# Antibody mutations against a Leptospiraceae anti-sigma factor antagonist

The target was an anti-sigma factor antagonist from a Leptospiraceae bacterium, possibly a single domain of it. Its site combined loop residues, including Leu23, Tyr24 and Asp58, with helical ones, including Lys30, Lys31, Ser59 and Ala63.

Target sequence: MVEFEHINHPTHTIIALKGEVDLYGVGDLKKELMKYIEENKDSINSLAIDMSQLKYMDSSGIALMANLQKKVKAQGGKFYLLAVNEDIMNVLRLSALDSFFNIHESADALP

Starting antibody Fv, the first lead: VH: EVQLVESGGGLVQPGGSLRLSCAASGFTISDYYMDWVRQAPGKGLEWVADVLSERGGAIYNQRFKGRFTLSVDRSKNTLYLQMNSLRAEDTAVYYCARIAQTGTGFDYWGQGTLVTVSS VL: DIQMTQSPSSLSASVGDRVTITCKASQDIDDDLAWYQQKPGKAPKLLIYSASSLQTGVPSRFSGSGSGTDFTLTISSLQPEDFATYYCQQYDDLPWTFGQGTKVEIK

Modelled complex:
């Protein structure tokens, strides 16, 4: 089961993901995230997905992250992944997407 | 080259059991969500079950009410479907299919194996 | 369960025709839709994923559009090898479900 939470930040919209992202839950997560982005599109200049509390993400979750980046960039915004652990980094490498995302250790490292 | 080859279909009486096999080559099946999809003669496609063996646990279409069990043998790179308490309405071609790495549809299918349930 | 309804159930067309097939979901499935082609005696073949993305190796005459509940598969100039049955499939919520199929026949 995956959940997300909005984290207050002065210059970036930060969404923290908790739990696991797999094929069975990614559809619901996508609907919730896309709804949030649409409802806040005028205030989102950059979006960061904090993965520090994720226990698991597979290629279905990586595909969702790519879709989010595309949507945010189409609105003129910036997209980031935060706190990507080694297991998730391996999924990115296997998908040839490890250089596709702007990855930082934490919100403090964002420009 | 990715290949999926189903086997184990045949004629079986109502109430009987059958185990289908799907031998995969060209990829490691435990890295993918693997599925069974069936098609009754002259009819459309129906999803049966899915598993990602790295994480364990299979998910089933509830229509089958525990009559079917999906399993994986990693050493043989083979997916199985154990079908019990078979009924005439289970007559179909059973396809083994792989979900694309992005989770977006079935990118490879086997040729299918026919299961016929009749007296 | 999410019901997928295709229209038409069958159609007759000539080589070179533009063909459109529609698929309607019983609830919002965003863009979690795939299209398949199936020829008699063969397994389905993935054509389109994510409603509009063309699968590798599929000719560019195939295209998909739509989001939410209403989706369309278009073949811009029908070729002899395109006579087949076409299925839509949602992967938004379990159980995964397919449309009933649209048979495209030679006129």
């Amino acid at each position: 089961m995956v959940e997300f939470e909005h984290i207050n930040h002065p210059t970036h919209t930060i969404i923290a993901l908790k739990g696991e992202v797999d094929l069975y839950g990614v559809g619901d997560l996508k609907k919730e995230l896309m709804k949030y982005i649409e409802e806040n599109k005028d205030s989102i200049n950059s979006l960061a997905i904090d993965m520090s509390q994720l226990k698991y993400m597979d290629s279905s979750g990586i595909a969702l992250m790519a879709n989010l980046q595309k949507k945010v960039k189409a609105q003129g915004g910036k997209f980031y992944l935060l706190a990507v652990n080694e297991d998730i980094m391996n999924v990115l490498r296997l998908s040839a997407l490890d250089s596709f995302f702007n990855i930082h250790e934490s919100a403090d490292a964002l420009p | 080259e990715v290949q999926l080859v189903e086997s184990g279909g045949g004629l079986v009486q109502p109430g009987g059991s059958l185990r289908l096999s799907c031998a995969a080559s060209g990829f490691t099946i435990s890295d993918y969500y693997m599925d069974w999809v069936r098609q009754a003669p002259g009819k459309g496609l129906e999803w049966v079950a899915d598993v990602l063996s790295e994480r364990g646990g299979a998910i089933y279409n509830q229509r089958f009410k525990g009559r079917f069990t999906l399993s994986v043998d990693r050493s043989k790179n083979t997916l199985y479907l154990q079908m019990n308490s078979l009924r005439a309405e289970d007559t179909a071609v059973y396809y083994c299919a792989r979900i694309a790495q992005t989770g977006t549809g079935f990118d490879y299918w086997g040729q299918g194996t026919l299961v016929t349930v009749s007296s | 369960d999410i019901q997928m309804t295709q229209s038409p159930s069958s159609l007759s067309a000539s080589v070179g025709d533009r063909v459109t097939i529609t698929c309607k979901a019983s609830q919002d499935i965003d863009d979690d839709l795939a299209w398949y082609q199936q020829k008699p005696g063969k397994a389905p073949k993935l054509l389109i994923y994510s409603a509009s993305s063309l699968q590798t190796g599929v000719p560019s005459r195939f295209s998909g559009s739509g989001s939410g509940t209403d989706f369309t598969l278009t073949i811009s100039s029908l070729q002899p090898e395109d006579f087949a049955t076409y299925y839509c499939q949602q992967y938004d919520d379990l159980p995964w479900t397919f449309g009933q199929g649209t048979k495209v026949e030679i006129k």

Each chain is numbered sequentially, without an antibody numbering scheme. All structures and outcomes here are a model's predictions, plausible but never measured.

## Step 1: heavy Leu52Asp/Ile59Tyr/Thr102Ala

Heavy Leu52 grazed target Tyr24, Tyr56 and Asp58, heavy Ile59 rested on target Tyr24, and heavy Thr102 met target Ala63. After these mutations, the binder was predicted to bind more tightly and became the current lead.

Heavy Tyr59 kept the packing, Asp52 and Ala102 made only light contact, and heavy Glu54 gained a hydrogen bond to target Tyr56. Aromatic packing may have helped, but no mutation was isolated.

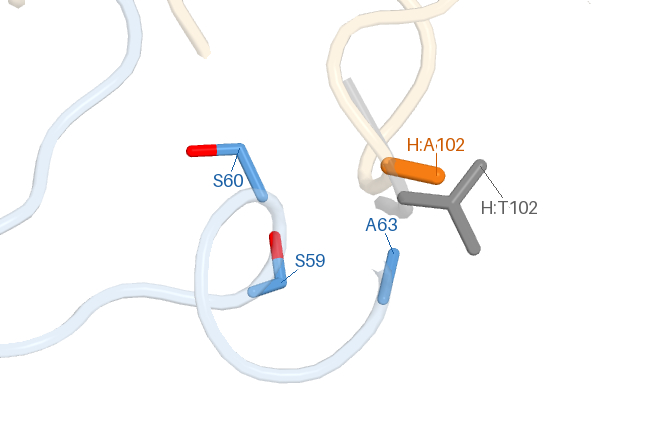
Heavy Thr102Ala near target Ser59, Ser60 and Ala63, with the old side chain gray, the new orange and target residues blue. Each close-up shows one of several predicted models, with close polar atoms joined by dashes; the text goes by what most predictions agree on, which may be fewer bonds.

## Step 2: heavy Val51Asn/Ile99Arg/Ala102Gly

Heavy Val51 brushed target Tyr24, heavy Ile99 packed against target Leu23, and heavy Ala102 skimmed target Ser59, Ser60 and Ala63. Introducing these mutations sharply decreased predicted affinity.

No reliable pose emerged. A charge beside the target's leucine was one possible cause.

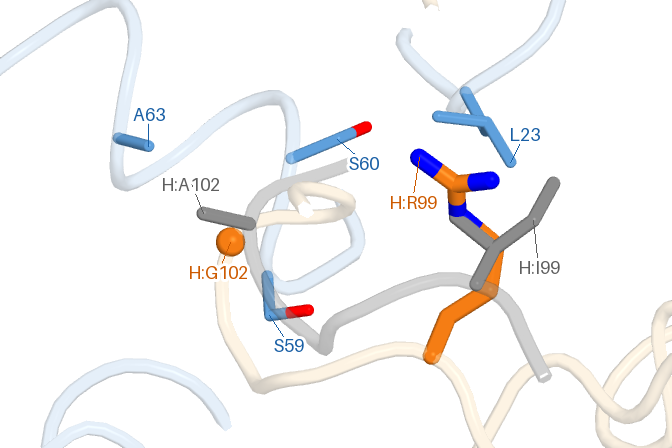
Heavy Ala102Gly/Ile99Arg with target Leu23, Ser59, Ser60 and Ala63.

## Step 3: heavy Ile99Ser/Gly103Ile

Heavy Ile99 leaned on target Leu23, while heavy Gly103 lightly touched target Leu23 and Ser60. Predicted binding deteriorated after this pair.

Heavy Ile103 reached target Ser60 and Ala63, but heavy Ser99 held no stable contact. The pose shifted, and light Asp31 and Asp92 lost salt bridges to target Lys30 and Lys31. Losing hydrophobic contact with target Leu23 may have outweighed the new packing.

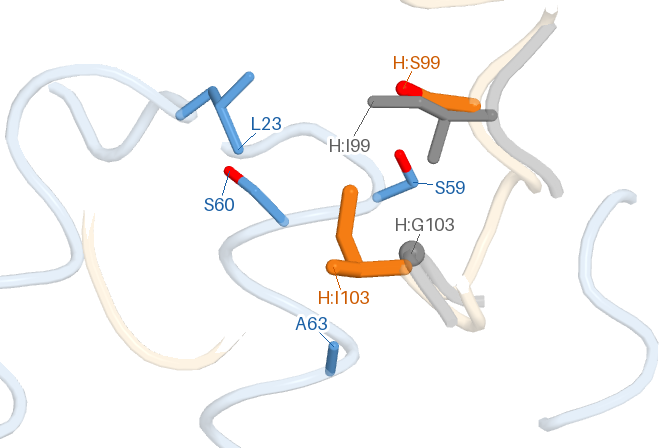
Heavy Gly103Ile/Ile99Ser near target Leu23, Ser60 and Ala63, with the old binder laid onto the new pose.

## Step 4: heavy Asp50Ser/Val51Ile and light Asp28Ile

Heavy Asp50 hydrogen-bonded to and packed against target Tyr24, which heavy Val51 grazed. Light Asp28 made a backbone hydrogen bond to target Lys31. Modelled binding was about as strong as in the current lead, which was kept.

Heavy Ser50 preserved both interactions, suggesting that a small polar group sufficed. Heavy Ile51 added a backbone bond to target Tyr24, while light Ile28 lost contact.

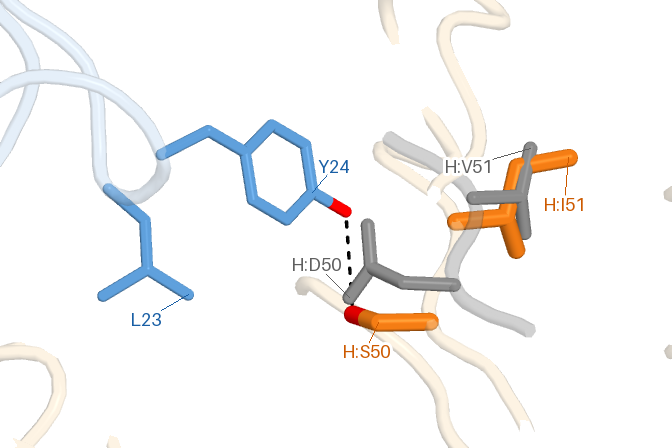
Heavy Asp50Ser/Val51Ile beside target Leu23 and Tyr24.

## Step 5: light Asp30Tyr

Light Asp30 formed a salt bridge with target Lys30. After the mutation, the binder was expected to bind more tightly, and it replaced the lead.

The new ring lay against target Lys30 and Met34. The pose shifted, giving heavy Asp50 a backbone bond to target Tyr24 and costing light Asp31 and Asp92 their bridges to target Lys30 and Lys31. Covering methionine and lysine's hydrocarbon stem probably outweighed those losses.

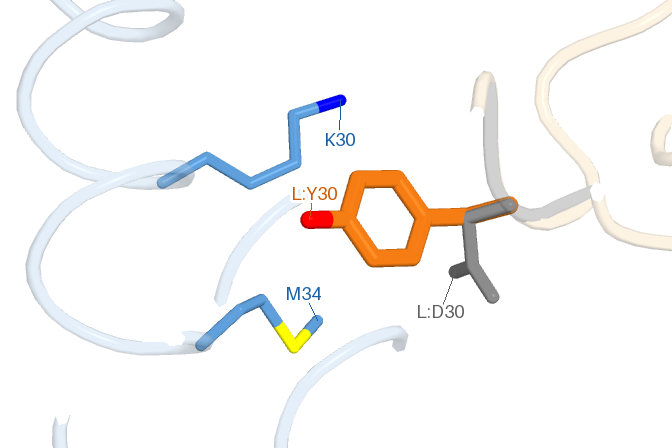
Light Asp30Tyr with target Lys30 and Met34, the old binder laid onto the new pose.

## Step 6: heavy Tyr33Phe/Ala58Met and light Asp92Glu

Heavy Tyr33 packed against target Leu23, Tyr24 and Asp58, hydrogen-bonding to the Leu23 backbone and to Asp58. Heavy Ala58 brushed target Tyr24, and light Asp92 now paired with target Lys30. Introducing the mutations greatly reduced computed affinity.

The model could not place the binder confidently. Loss of the tyrosine hydroxyl was a plausible cause, though the other mutations may have contributed.

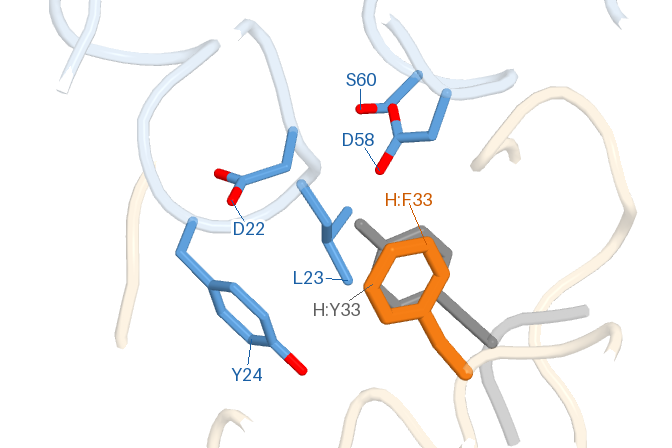
Heavy Tyr33Phe near target Leu23, Tyr24 and Asp58.

## Step 7: heavy Tyr33Trp

Heavy Tyr33, bonded to target Leu23 and Asp58, was now changed alone. Predicted binding deteriorated severely.

No dependable pose remained. Tryptophan is aromatic and can donate a hydrogen bond, but it probably could not match tyrosine's shape and hydroxyl placement.

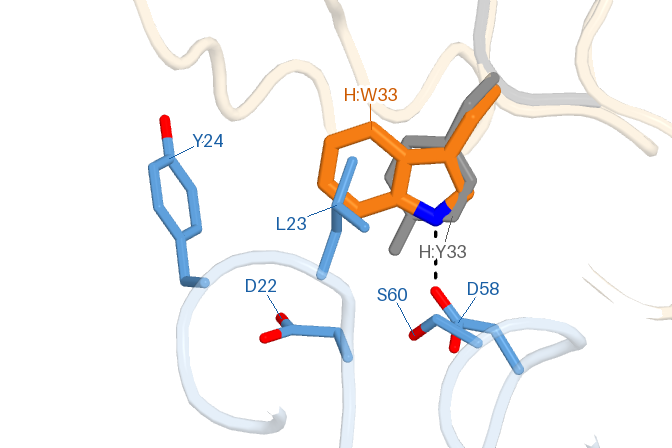
Heavy Tyr33Trp near target Leu23, Tyr24 and Asp58.

## Step 8: heavy Gly103Ile

Heavy Gly103 had no persistent target contact in the current lead. In this variant, modelled binding was far stronger, and the mutation was carried forward.

The isoleucine packed against target Leu23, Ser59, Ser60 and Ala63, apparently filling space that glycine left empty. This pointed to heavy Ile99Ser as the liability in step 3, although the lead had also changed since then.

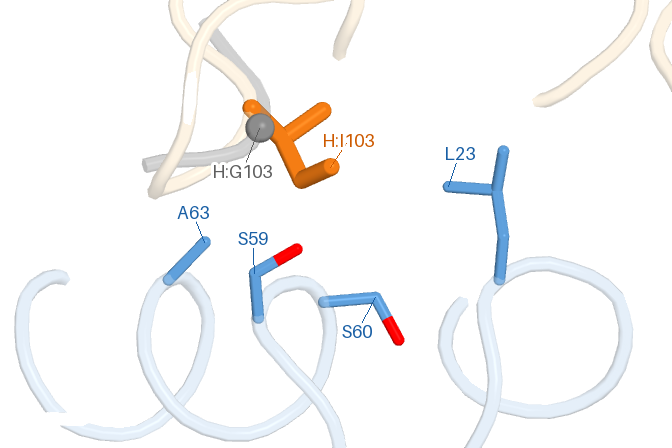
Heavy Gly103Ile with target Leu23, Ser59, Ser60 and Ala63.

## Step 9: heavy Ala58Ser

Heavy Ala58 sat at the fringe of target Tyr24. After the mutation, the binder was predicted to bind about as before, and the lead stayed.

Serine made the same marginal contact, its hydroxyl apparently finding no target partner.

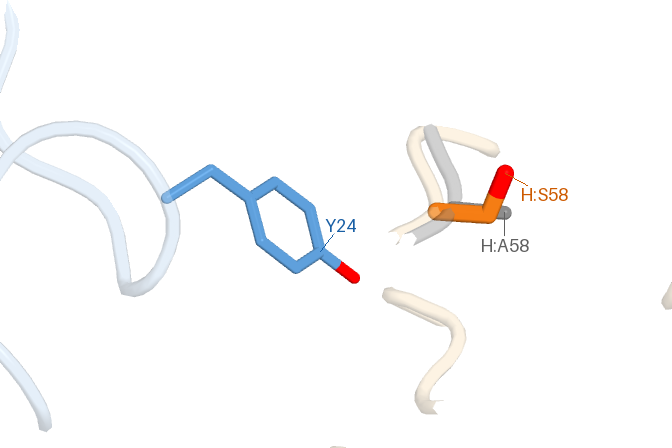
Heavy Ala58Ser beside target Tyr24.

## Step 10: heavy Ile103Thr

Heavy Ile103 nestled against target Leu23, Ser59, Ser60 and Ala63. Introducing threonine markedly decreased predicted affinity.

The new residue kept no steady contact, and heavy Asp50 lost its backbone bond to target Tyr24. Threonine branches like isoleucine, so the patch probably needed greater reach and nonpolar surface.

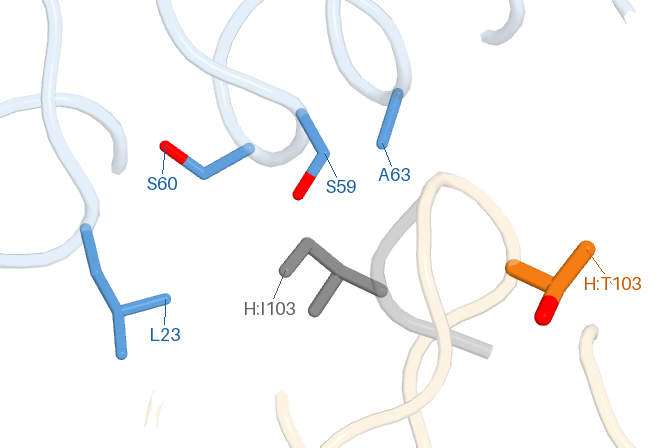
Heavy Ile103Thr with target Leu23, Ser59, Ser60 and Ala63.

## Step 11: heavy Tyr33Glu/Tyr59Asp/Ile103Pro

Heavy Tyr33 bonded to target Leu23 and Asp58, heavy Tyr59 rested on target Tyr24, and heavy Ile103 covered the patch around target Ser60. Computed binding deteriorated drastically.

No pose was trustworthy. Three packing side chains had been replaced and acids introduced near an already acidic region, so the cause could not be separated.

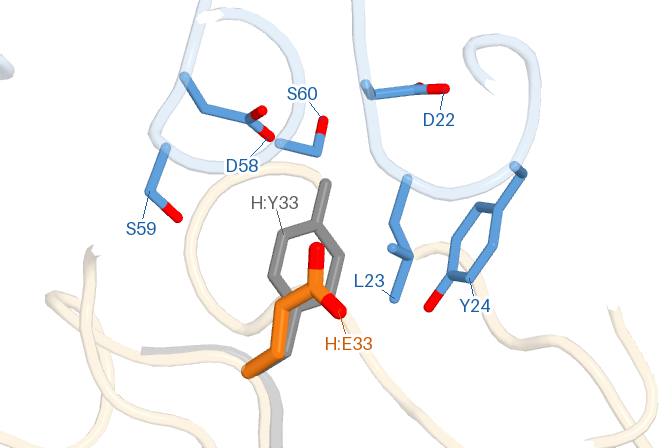
Heavy Tyr33Glu near target Asp22, Leu23, Tyr24 and Asp58, with the variant laid onto the earlier pose.

## Step 12: heavy Tyr33Thr

Heavy Tyr33 supplied both packing and hydrogen bonds around target Leu23 and Asp58. In the threonine variant, predicted binding was far weaker than in the current lead.

The model settled on no convincing pose. Threonine's hydroxyl sits close to the backbone, and all the replacements together suggested a need for a hydroxyl at the tip of a ring.

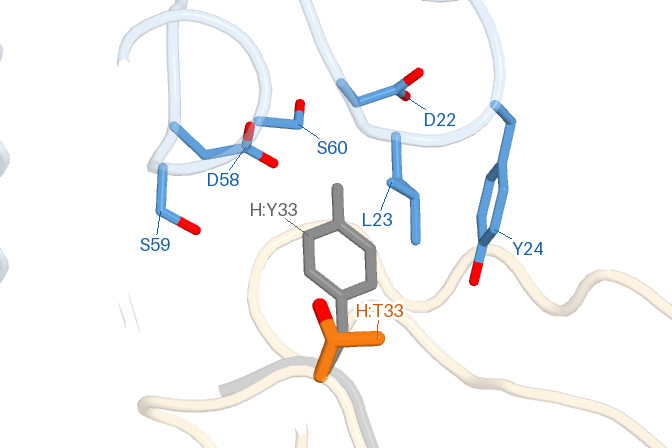
Heavy Tyr33Thr near target Leu23, Tyr24 and Asp58, with the variant laid onto the earlier pose.

## Step 13: light Leu94Phe

Light Leu94 packed against target Leu23 and Tyr24. After the mutation, the binder was predicted to bind more loosely.

Phenylalanine touched the same residues, while light Asp32 lost a hydrogen bond to target Asn67. The ring may have fitted less well, but the contacts gave no clear explanation.

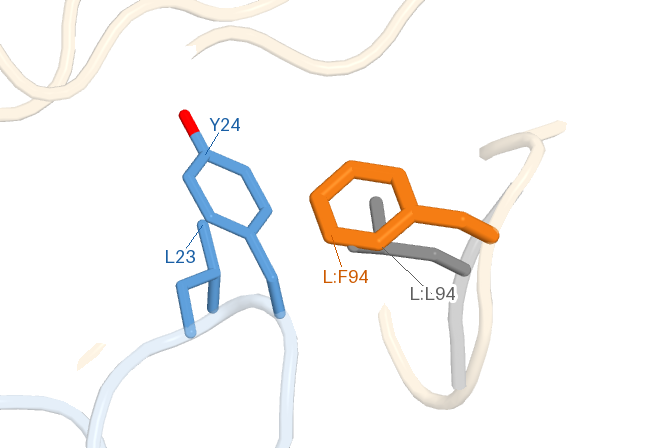
Light Leu94Phe against target Leu23 and Tyr24.

## Step 14: heavy Arg55Gln and light Leu94Val

Heavy Arg55 formed a salt bridge with target Glu20 and lay against target Tyr56. Light Leu94 met target Leu23 and Tyr24. Introducing both mutations steeply lowered expected affinity.

The binder's placement became uncertain. Glutamine lacks the charge and valine is shorter than leucine, so either could have been responsible.

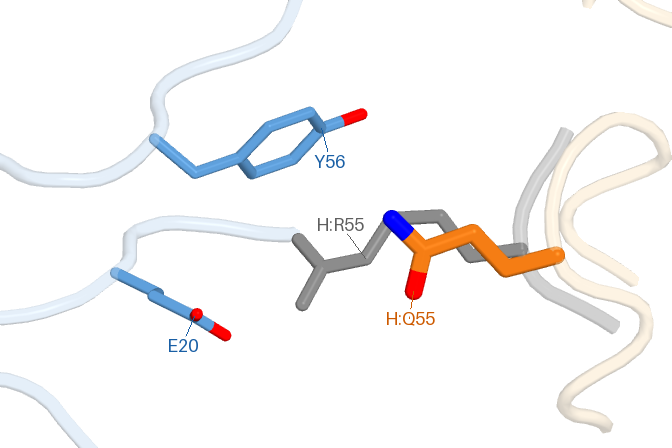
Heavy Arg55Gln near target Glu20 and Tyr56, with the variant laid onto the earlier pose.

## Step 15: heavy Asp50Phe

Heavy Asp50 held target Tyr24 through packing and hydrogen bonds. Modelled binding deteriorated greatly after the mutation.

Phenylalanine packed against target Leu23 instead, and heavy Tyr33 lost its packing and heavy Asp52 its backbone bond with target Tyr24. Since serine had been tolerated in step 4, bulk and lost hydrogen bonding were likelier causes than lost charge.

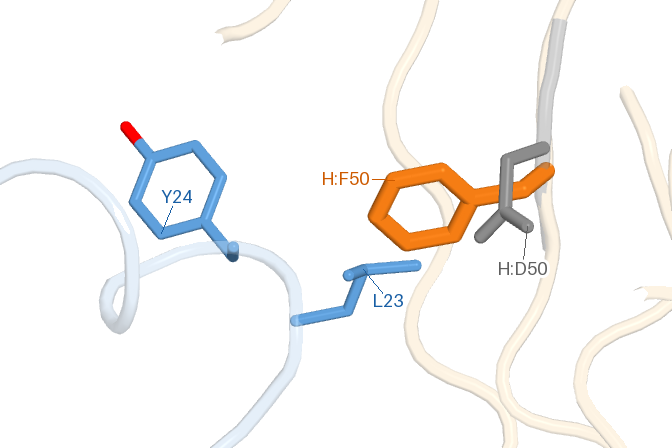
Heavy Asp50Phe beside target Leu23 and Tyr24.

## Step 16: heavy Glu54Leu/Thr104Arg

Heavy Glu54 hydrogen-bonded to target Tyr56, while heavy Thr104 had no lasting contact. In this variant, predicted binding was stronger than in the current lead, and both mutations were kept.

Heavy Leu54 only grazed target Tyr56, and heavy Arg104 brushed target Ser95 and Leu97. Heavy Ala102 gained a backbone bond to target Ser59. That bond, or less negative charge near the target's acids, may have helped, but neither mutation was tested alone.

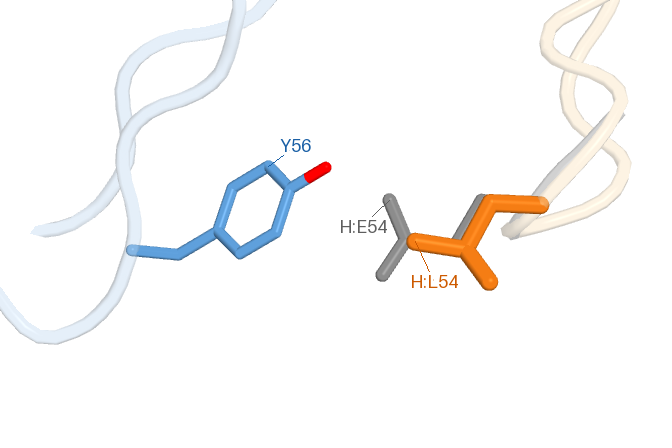
Heavy Glu54Leu beside target Tyr56.

## The final design

The best design carried heavy Leu52Asp/Glu54Leu/Ile59Tyr/Thr102Ala/Gly103Ile/Thr104Arg and light Asp30Tyr. It had a confidently modelled interface and was predicted to bind far more tightly than the starting antibody.

Final sequence: VH: EVQLVESGGGLVQPGGSLRLSCAASGFTISDYYMDWVRQAPGKGLEWVADVDSLRGGAYYNQRFKGRFTLSVDRSKNTLYLQMNSLRAEDTAVYYCARIAQAIRGFDYWGQGTLVTVSS VL: DIQMTQSPSSLSASVGDRVTITCKASQDIYDDLAWYQQKPGKAPKLLIYSASSLQTGVPSRFSGSGSGTDFTLTISSLQPEDFATYYCQQYDDLPWTFGQGTKVEIK

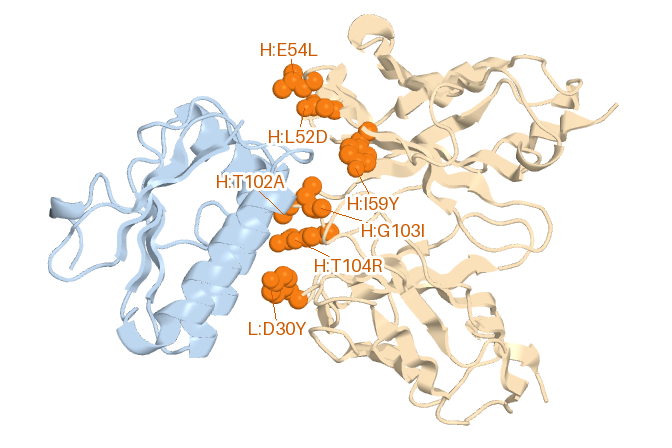
The final complex, target pale blue and binder pale orange, with side chains that differ from the start as orange spheres.

## What the target wants from a binder

Around target Leu23, Tyr24 and Asp58, the predictions favored tyrosine at heavy 33, a small hydrogen-bonding residue at heavy 50 and leucine at light 94. They also favored hydrophobic isoleucine at heavy 103, against target Ser59, Ser60 and Ala63, and tyrosine at light 30, over target Lys30 and Met34.

Keeping heavy Ile99 and Arg55 also looked prudent, though both were changed only in combinations. Light Asp31, Asp32, Asp92 and Asp93 complemented the target's lysines, but individual salt bridges could be traded for packing.

The predictions argued against replacing heavy Tyr33, putting a bulky nonpolar ring at heavy 50 or light 94, and leaving heavy 103 small or polar.